How can a small helical protein cover a surface where greasy side chains lie among polar and charged ones? Burying nonpolar groups pays, but stripping water from a polar group costs energy unless it finds a new partner. This is the problem that a bacterial Smg homolog poses for a 70-residue minibinder. All structures here are modelled, and their binding is computed rather than measured.

Target sequence: MFERVLAVISIISQYIIEDIDVFDQEMEIVEDLMSLGFEPGEIEAAFNWIANLSQGIKGGDEVLEAEELGRYVRIFTAEEKRLLTNPARGYLMKLHRLDLVNAPLLEEIIDQAILLDTPAVGVEEIKMISTMVVMFSQSGAEAKNRFLQFIEADAEVMYH

Starting binder: GPERREEVRRRFKEEFQAAIRRAEAAGRTTEAQMLRIFLGFGLLYLKKAEREGDEDAEDVILQLIRLLPQ

The two are predicted to dock like this:
Amino acid sequence: MFERVLAVISIISQYIIEDIDVFDQEMEIVEDLMSLGFEPGEIEAAFNWIANLSQGIKGGDEVLEAEELGRYVRIFTAEEKRLLTNPARGYLMKLHRLDLVNAPLLEEIIDQAILLDTPAVGVEEIKMISTMVVMFSQSGAEAKNRFLQFIEADAEVMYH
Amino acid sequence: GPERREEVRRRFKEEFQAAIRRAEAAGRTTEAQMLRIFLGFGLLYLKKAEREGDEDAEDVILQLIRLLPQ
Repeated sequence: MFERVLAVISIISQYIIEDIDVFDQEMEIVEDLMSLGFEPGEIEAAFNWIANLSQGIKGGDEVLEAEELGRYVRIFTAEEKRLLTNPARGYLMKLHRLDLVNAPLLEEIIDQAILLDTPAVGVEEIKMISTMVVMFSQSGAEAKNRFLQFIEADAEVMYH
Repeated sequence: GPERREEVRRRFKEEFQAAIRRAEAAGRTTEAQMLRIFLGFGLLYLKKAEREGDEDAEDVILQLIRLLPQ
């Protein structure tokens, strides 16, 4: 079985790479995707994913929170546990623990990963998704650079 | 500047397209799809930065290129 929403997003991304405004050409692209056998729900999910990411991520510029239950503890649902591997969930919590992403960004990363409908999203997929979310976030340049430096260092063995 | 921005865009496209071809040849379909998504959105990010005068975007893109496997 093909990873259907991810595949649709990838195809739409090819139009973006070719400098096509995918929202101006949406009806034509939808017809192409339906002719390839994708269902309307899958196509809608893909365009929503793209629109959500393209309009900018709200996290990263979070102002101070009130003294409510603001201490954030992230517990994964049963569905999230099925879709995100244990190492991927651990990586997400590591990003948050190291202050590389705040709680709104963490939730956005999880949402984007779940929307891909990819079986067992692993650490490598989470690295890529989190990088896209941080890149399009409201984070300042220093925060983005700190995040990218961490991802680069983590991608290879620095100490050997 | 406009010349640096165009060079970074060209290199970003070339490097990611090469990485996509490598992933496809190796049968790593999900990786290739993610890289294609990354390339498309990186190009949108550069367009947005150009419109808004964001001078840091090229450096972010160059950092992304370094994340590609050799």

Each mutant is built from and compared with the reference, the best design so far, initially the starting binder. Substitutions are always in the binder.

## I37L and F41L

In binder helix 2, I37 touches target L6, I9, S10, W49 and M132, while F41 meets target W49, I50, L53 and F136. Is I37L/F41L predicted to enhance affinity, reduce it or leave it unchanged?

Predicted affinity falls sharply. L37 loses target L6 and S10, and L41 loses target W49 and I50. Both remain hydrophobic, so shape probably matters, though neither substitution can be blamed alone.

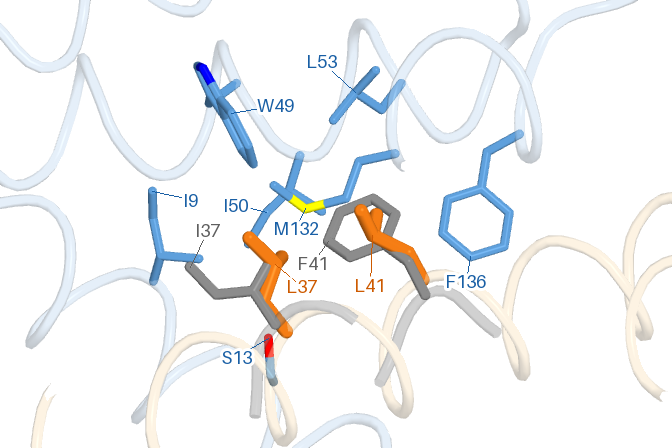
I37L and F41L near target I9, W49, L53 and F136, with old side chains gray, new ones orange and target residues blue. In every panel, a dashed line is a polar contact in that particular model; some don't hold up in repeat predictions, and the text doesn't count them.

## I37E and D56N

Binder I37 occupies that largely nonpolar patch, and D56 in helix 3 touches target A141. Does I37E/D56N improve complementarity?

No, predicted binding is far worse. The mutant cannot be placed reliably, so its contacts are unknown. Burying glutamate's charge is a plausible cause.

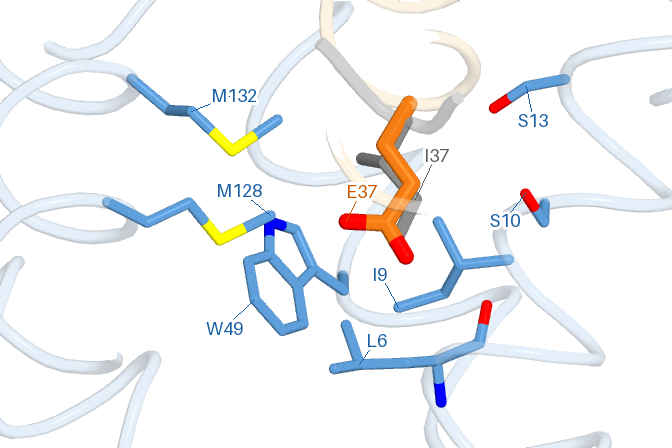
I37E near target L6, I9, W49 and M132.

## R36E and Y45W

In helix 2, R36 hydrogen-bonds to target S10 and touches Q14, while Y45 rests against target M135 and F136. Is R36E/Y45W predicted to bind more strongly?

No, it is expected to bind more weakly. E36 hydrogen-bonds to target Q14 instead, W45 keeps tyrosine's partners, and binder Q63 loses its hydrogen bond to target E152. The charge reversal may be responsible, but it is not tested alone.

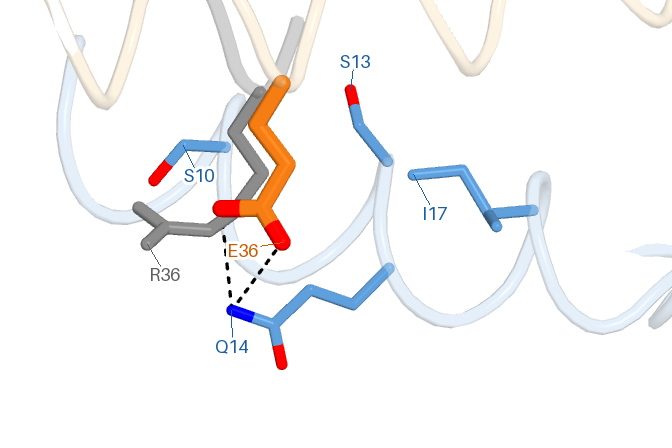
R36E beside target S10 and Q14.

## F38M

F38 in helix 2 lies against target M128, T131 and M132. Is F38M neutral for binding?

No, it is predicted to help, and this mutant becomes the reference. M38 retains target M128 and M132, while binder I37 loses M132. The contacts show no obvious gain; flexible methionine may settle more easily than a rigid ring.

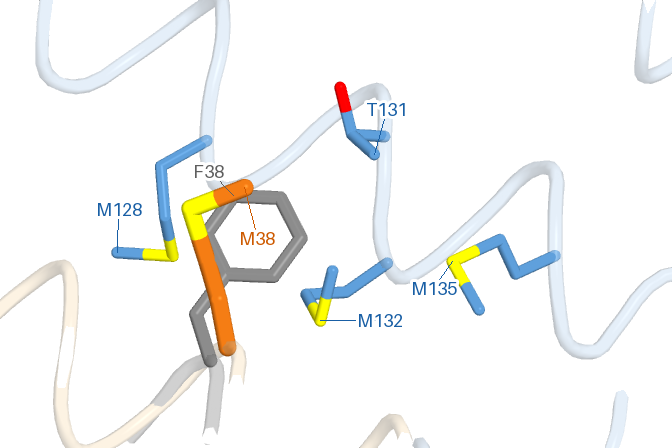
F38M with target M128, T131 and M132.

## L39M and R66N

L39 in helix 2 touches target I17, and R66 in helix 3 forms a salt bridge with target E152. Is L39M/R66N affinity-enhancing, affinity-reducing or neutral?

It is predicted to be neutral, so the reference stays. Both positions keep their partners, but the salt bridge disappears, suggesting that it contributes little.

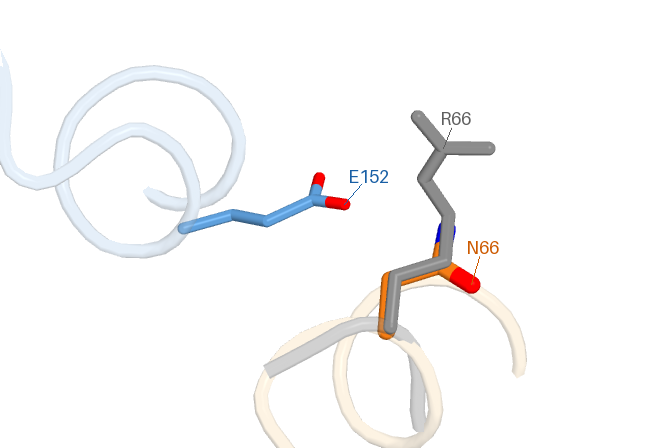
R66N beside target E152.

## G40A and F41V

Binder G40 only grazes target S13, I16 and I17. Its neighbor F41 contacts target W49, I50, L53, S54, M132 and F136. Does G40A/F41V improve the fit?

Yes, predicted binding improves, and both substitutions join the reference. A40 nestles against target S13 and I16, while V41 gives up target W49 and I50. Binder K13 gains bonds to target I17 and D19, although R36 loses its hydrogen bond to target S10. Alanine may fill a gap and steady the helix while the smaller valine lets it reseat, but the credit belongs to the pair.

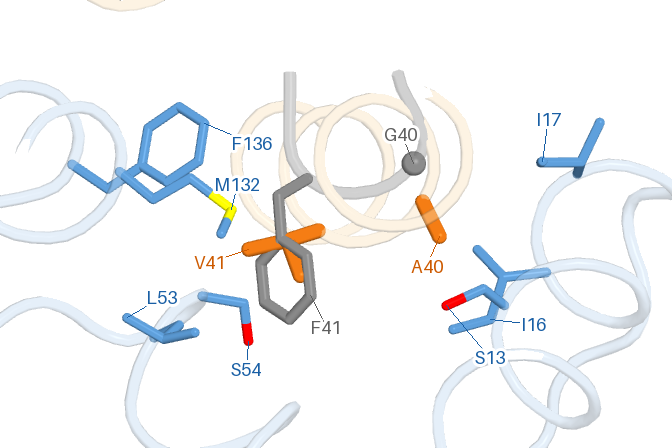
G40A and F41V among target S13, I16, L53 and F136.

## M38L and L44Q

Binder M38 touches target M128, T131 and M132; farther along helix 2, L44 meets target I16, F23 and S54. Should M38L/L44Q bind more strongly?

No, computed binding is comparable, and the reference stands. L38 contacts target M132 and F136, and Q44 keeps target I16 and F23. Glutamine's methylene groups may partly replace leucine's surface.

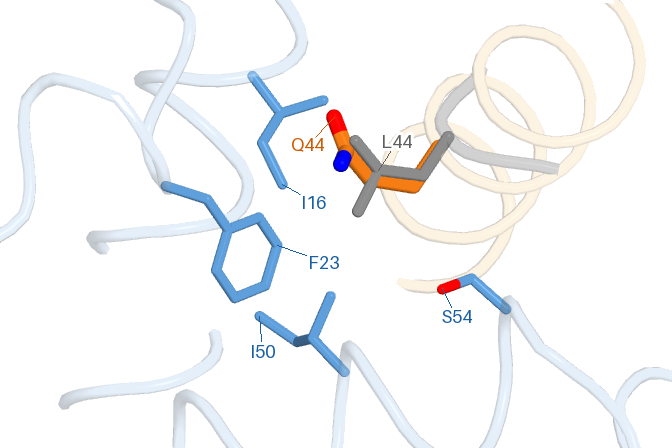
L44Q near target I16, F23 and S54.

## M34F and Y45W

In helix 2, M34 touches target E125 and M128, and Y45 touches target F136. Is M34F/Y45W a neutral change?

Yes, it is predicted to be neutral and is not kept. F34 adds target L6, L116 and I129. W45 adds target S54 and a hydrogen bond to the F136 backbone. The contacts do not explain why this brings no benefit.

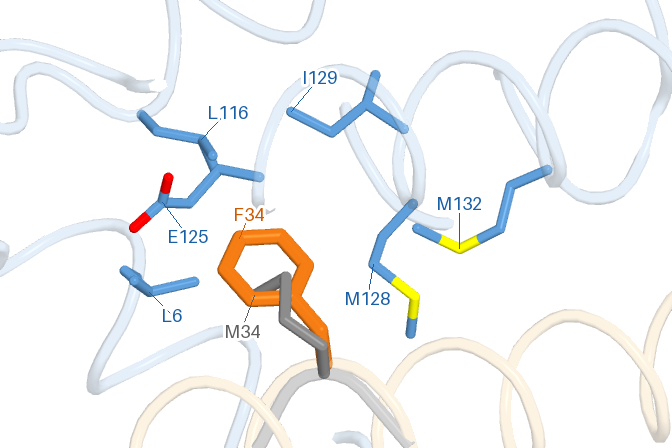
M34F among target L6, L116, M128 and I129.

## L43A

L43 in helix 2 covers target I16 and I17. Does L43A raise affinity, lower it or leave it alone?

It lowers predicted affinity and is dropped. A43 merely brushes target I16, and a new hydrogen bond from binder K48 to the target Q55 backbone does not compensate. Alanine is probably too short to bury these isoleucines.

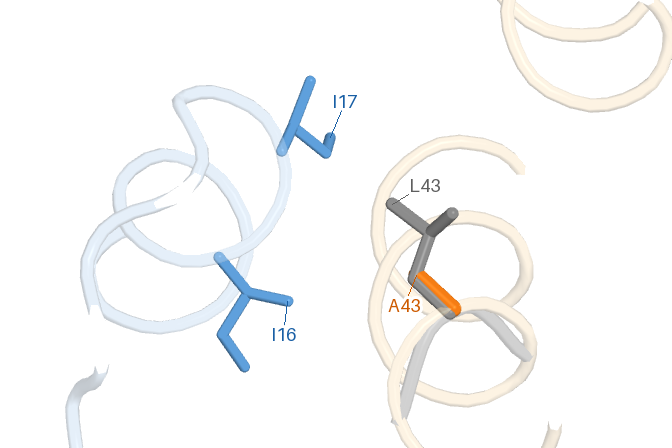
L43A beside target I16 and I17.

## K13S and L67E

K13 in helix 1 hydrogen-bonds to the target I17 backbone and forms a salt bridge with D19. L67 in helix 3 touches target L148, I151 and E152. Does K13S/L67E improve complementarity?

No, predicted binding is essentially unchanged, and the reference holds. S13 has no lasting contact, and E67 lies against target M135 and L148. Both positions may be peripheral enough to tolerate change.

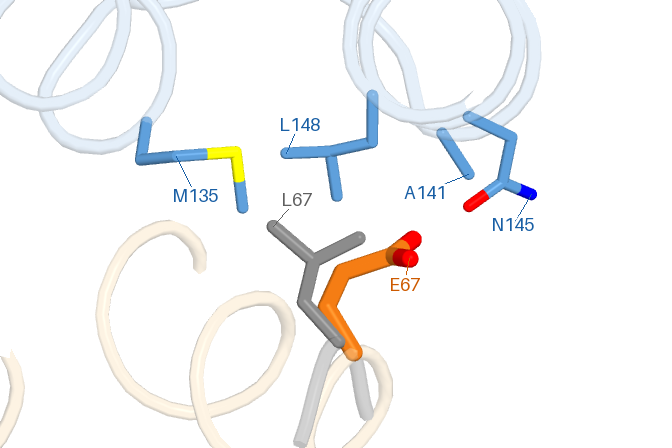
L67E near target M135 and L148, with the old binder overlaid on the new pose.

## K47R and L67V

K47 in helix 2 has no consistent partner, while L67 meets target L148, I151 and E152. Is K47R/L67V expected to bind more tightly?

No, it appears comparable in the model and is set aside. R47 skims target D21, and V67 retains only target I151, again suggesting that leucine's reach is dispensable here.

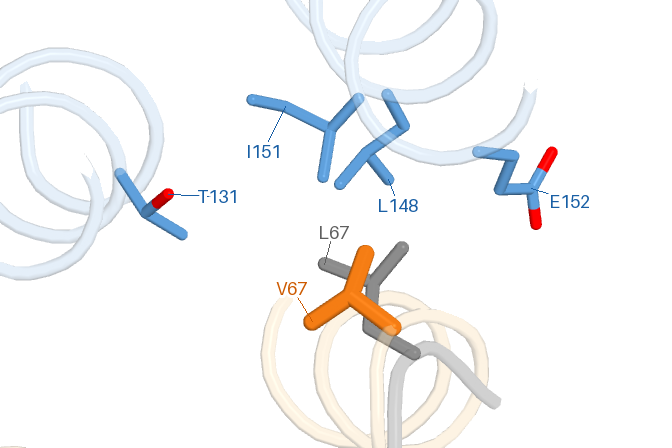
L67V with target L148, I151 and E152.

## R36T and L39V

Binder R36 and L39 both lean on target I17. Is R36T/L39V neutral as far as binding goes?

Yes, by prediction, so the reference remains. V39 keeps that contact, while T36 scarcely reaches the target. Arginine's length and positive charge seem unnecessary here.

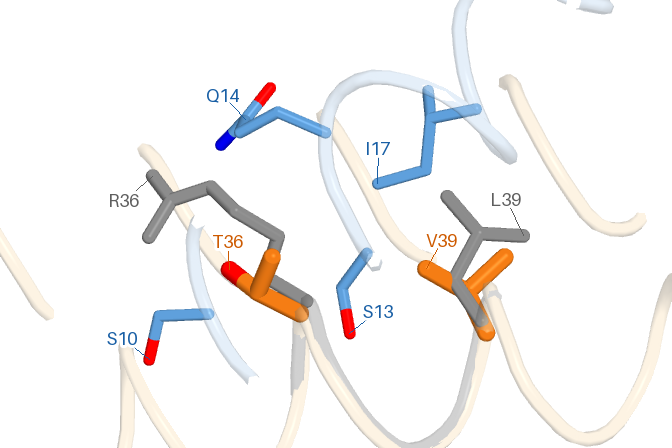
R36T and L39V near target S13, Q14 and I17.

## M38F and Y45I

Binder M38 contacts target M128, T131 and M132, and Y45 contacts target F136. Does M38F/Y45I enhance, reduce or preserve affinity?

Predicted affinity is roughly preserved, and the reference stays. F38 trades target M128 for M135 and F136, while I45 adds target S54. Methionine's earlier advantage may depend on its surroundings, or Y45I may offset its loss.

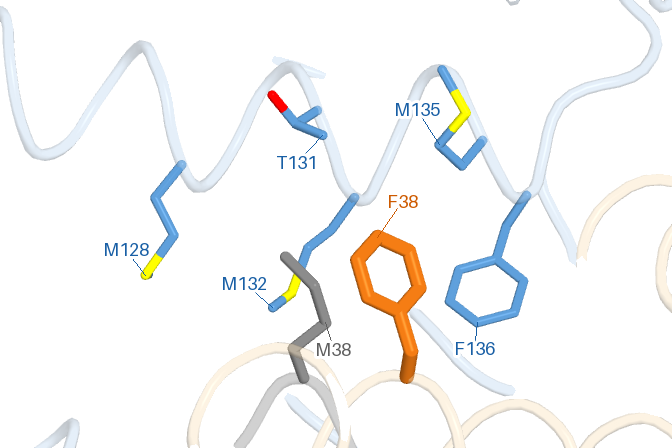
M38F among target T131, M132, M135 and F136.

## I37V and Y45M

Binder I37 now touches target I9 and W49, and Y45 touches target F136. Does I37V/Y45M make the surfaces match better?

No, modelled binding is about the same, and neither substitution is kept. V37 meets target I9 and M132, and M45 meets target S54 and F136. Valine shares isoleucine's branching near the backbone, which may preserve the fit.

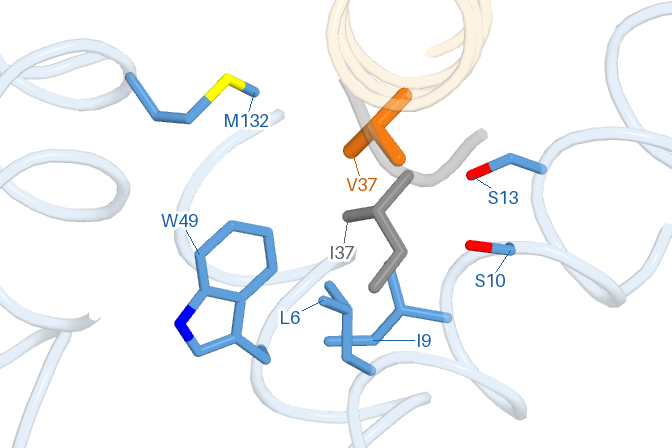
I37V near target I9, W49 and M132.

## V41P and L64I

Binder V41 sits against target L53, S54, M132 and F136; L64 in helix 3 touches target M135 and F136. Is V41P/L64I predicted to bind more strongly?

No, it is predicted to bind far more weakly. The binder shifts, placing P41 against target W49, L53 and F136, and I64 against target M132 and F136. Proline cannot donate a backbone hydrogen bond and probably distorts helix 2, though L64I may contribute.

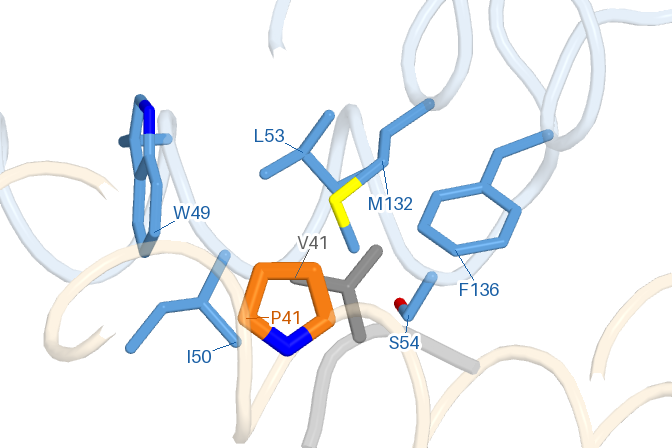
V41P among target W49, L53 and F136.

## I37V and I61G

Binder I37 contacts target I9 and W49, while I61 in helix 3 just grazes target F136. Is I37V/I61G neutral?

Yes, computed binding hardly moves, and the reference stands. V37 keeps its partners and adds target M128. G61 makes no persistent contact, but probably has little to lose.

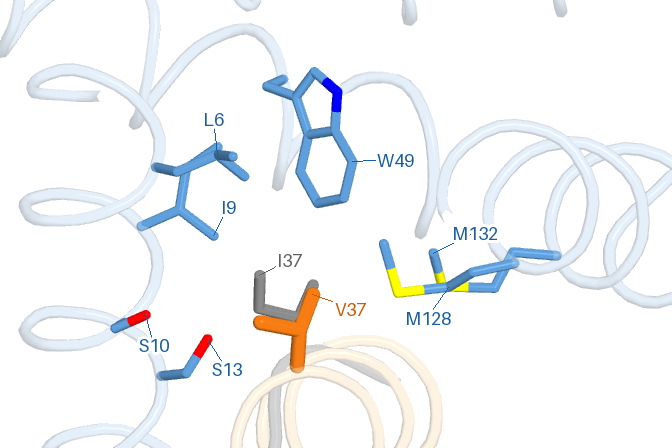
I37V with target I9, W49 and M128.

## L35W

L35 in helix 2 touches target M128. Is L35W affinity-enhancing, affinity-reducing or neutral?

It is predicted to be neutral and is not adopted. W35 finds no stable partner, suggesting that leucine's contact matters little.

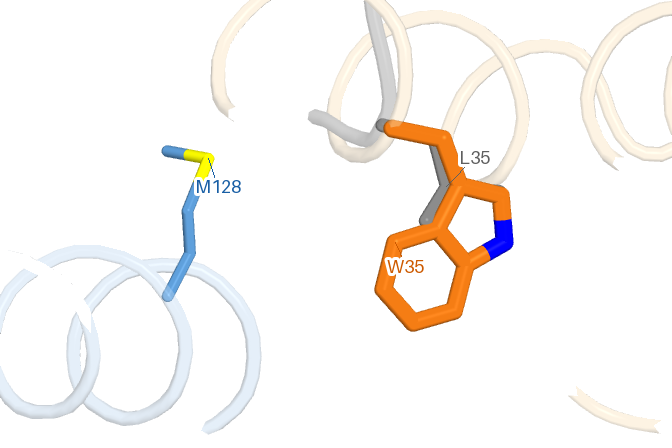
L35W near target M128.

## What this target wants

The best design carries F38M, G40A and F41V, and is predicted to bind far better than the starting binder.

Final sequence: GPERREEVRRRFKEEFQAAIRRAEAAGRTTEAQMLRIMLAVGLLYLKKAEREGDEDAEDVILQLIRLLPQ

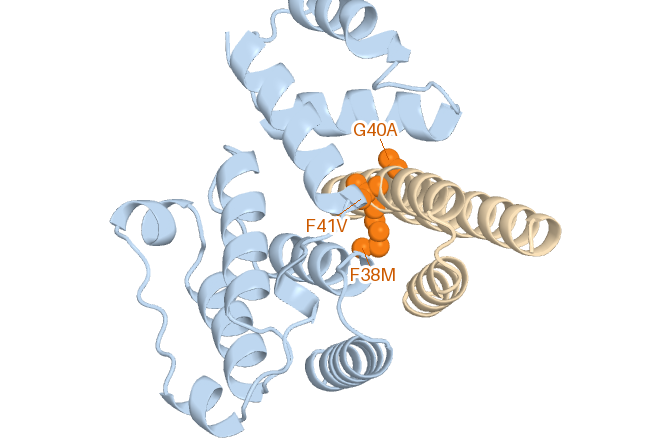
The final complex, with the target pale blue, the binder pale orange and side chains that differ from the start as orange spheres.

The predictions favor a largely hydrophobic face on binder helix 2. They support isoleucine or valine at 37 against target I9, and methionine at 38 against target M132, although leucine and phenylalanine are tolerated there in later paired substitutions. They favor alanine at 40 together with valine at 41, spanning target S13, I16, L53 and F136, and leucine's reach at 43 over target I16 and I17.

Binder positions 13, 34, 35, 39, 44, 45, 47, 61, 66 and 67 appear more permissive, and neither salt bridge seems essential. The predictions argue against trimming 43 to alanine. Less certainly, because each comes with another substitution, they also disfavor glutamate at 36 or 37, proline at 41, and the pairing of leucines at 37 and 41.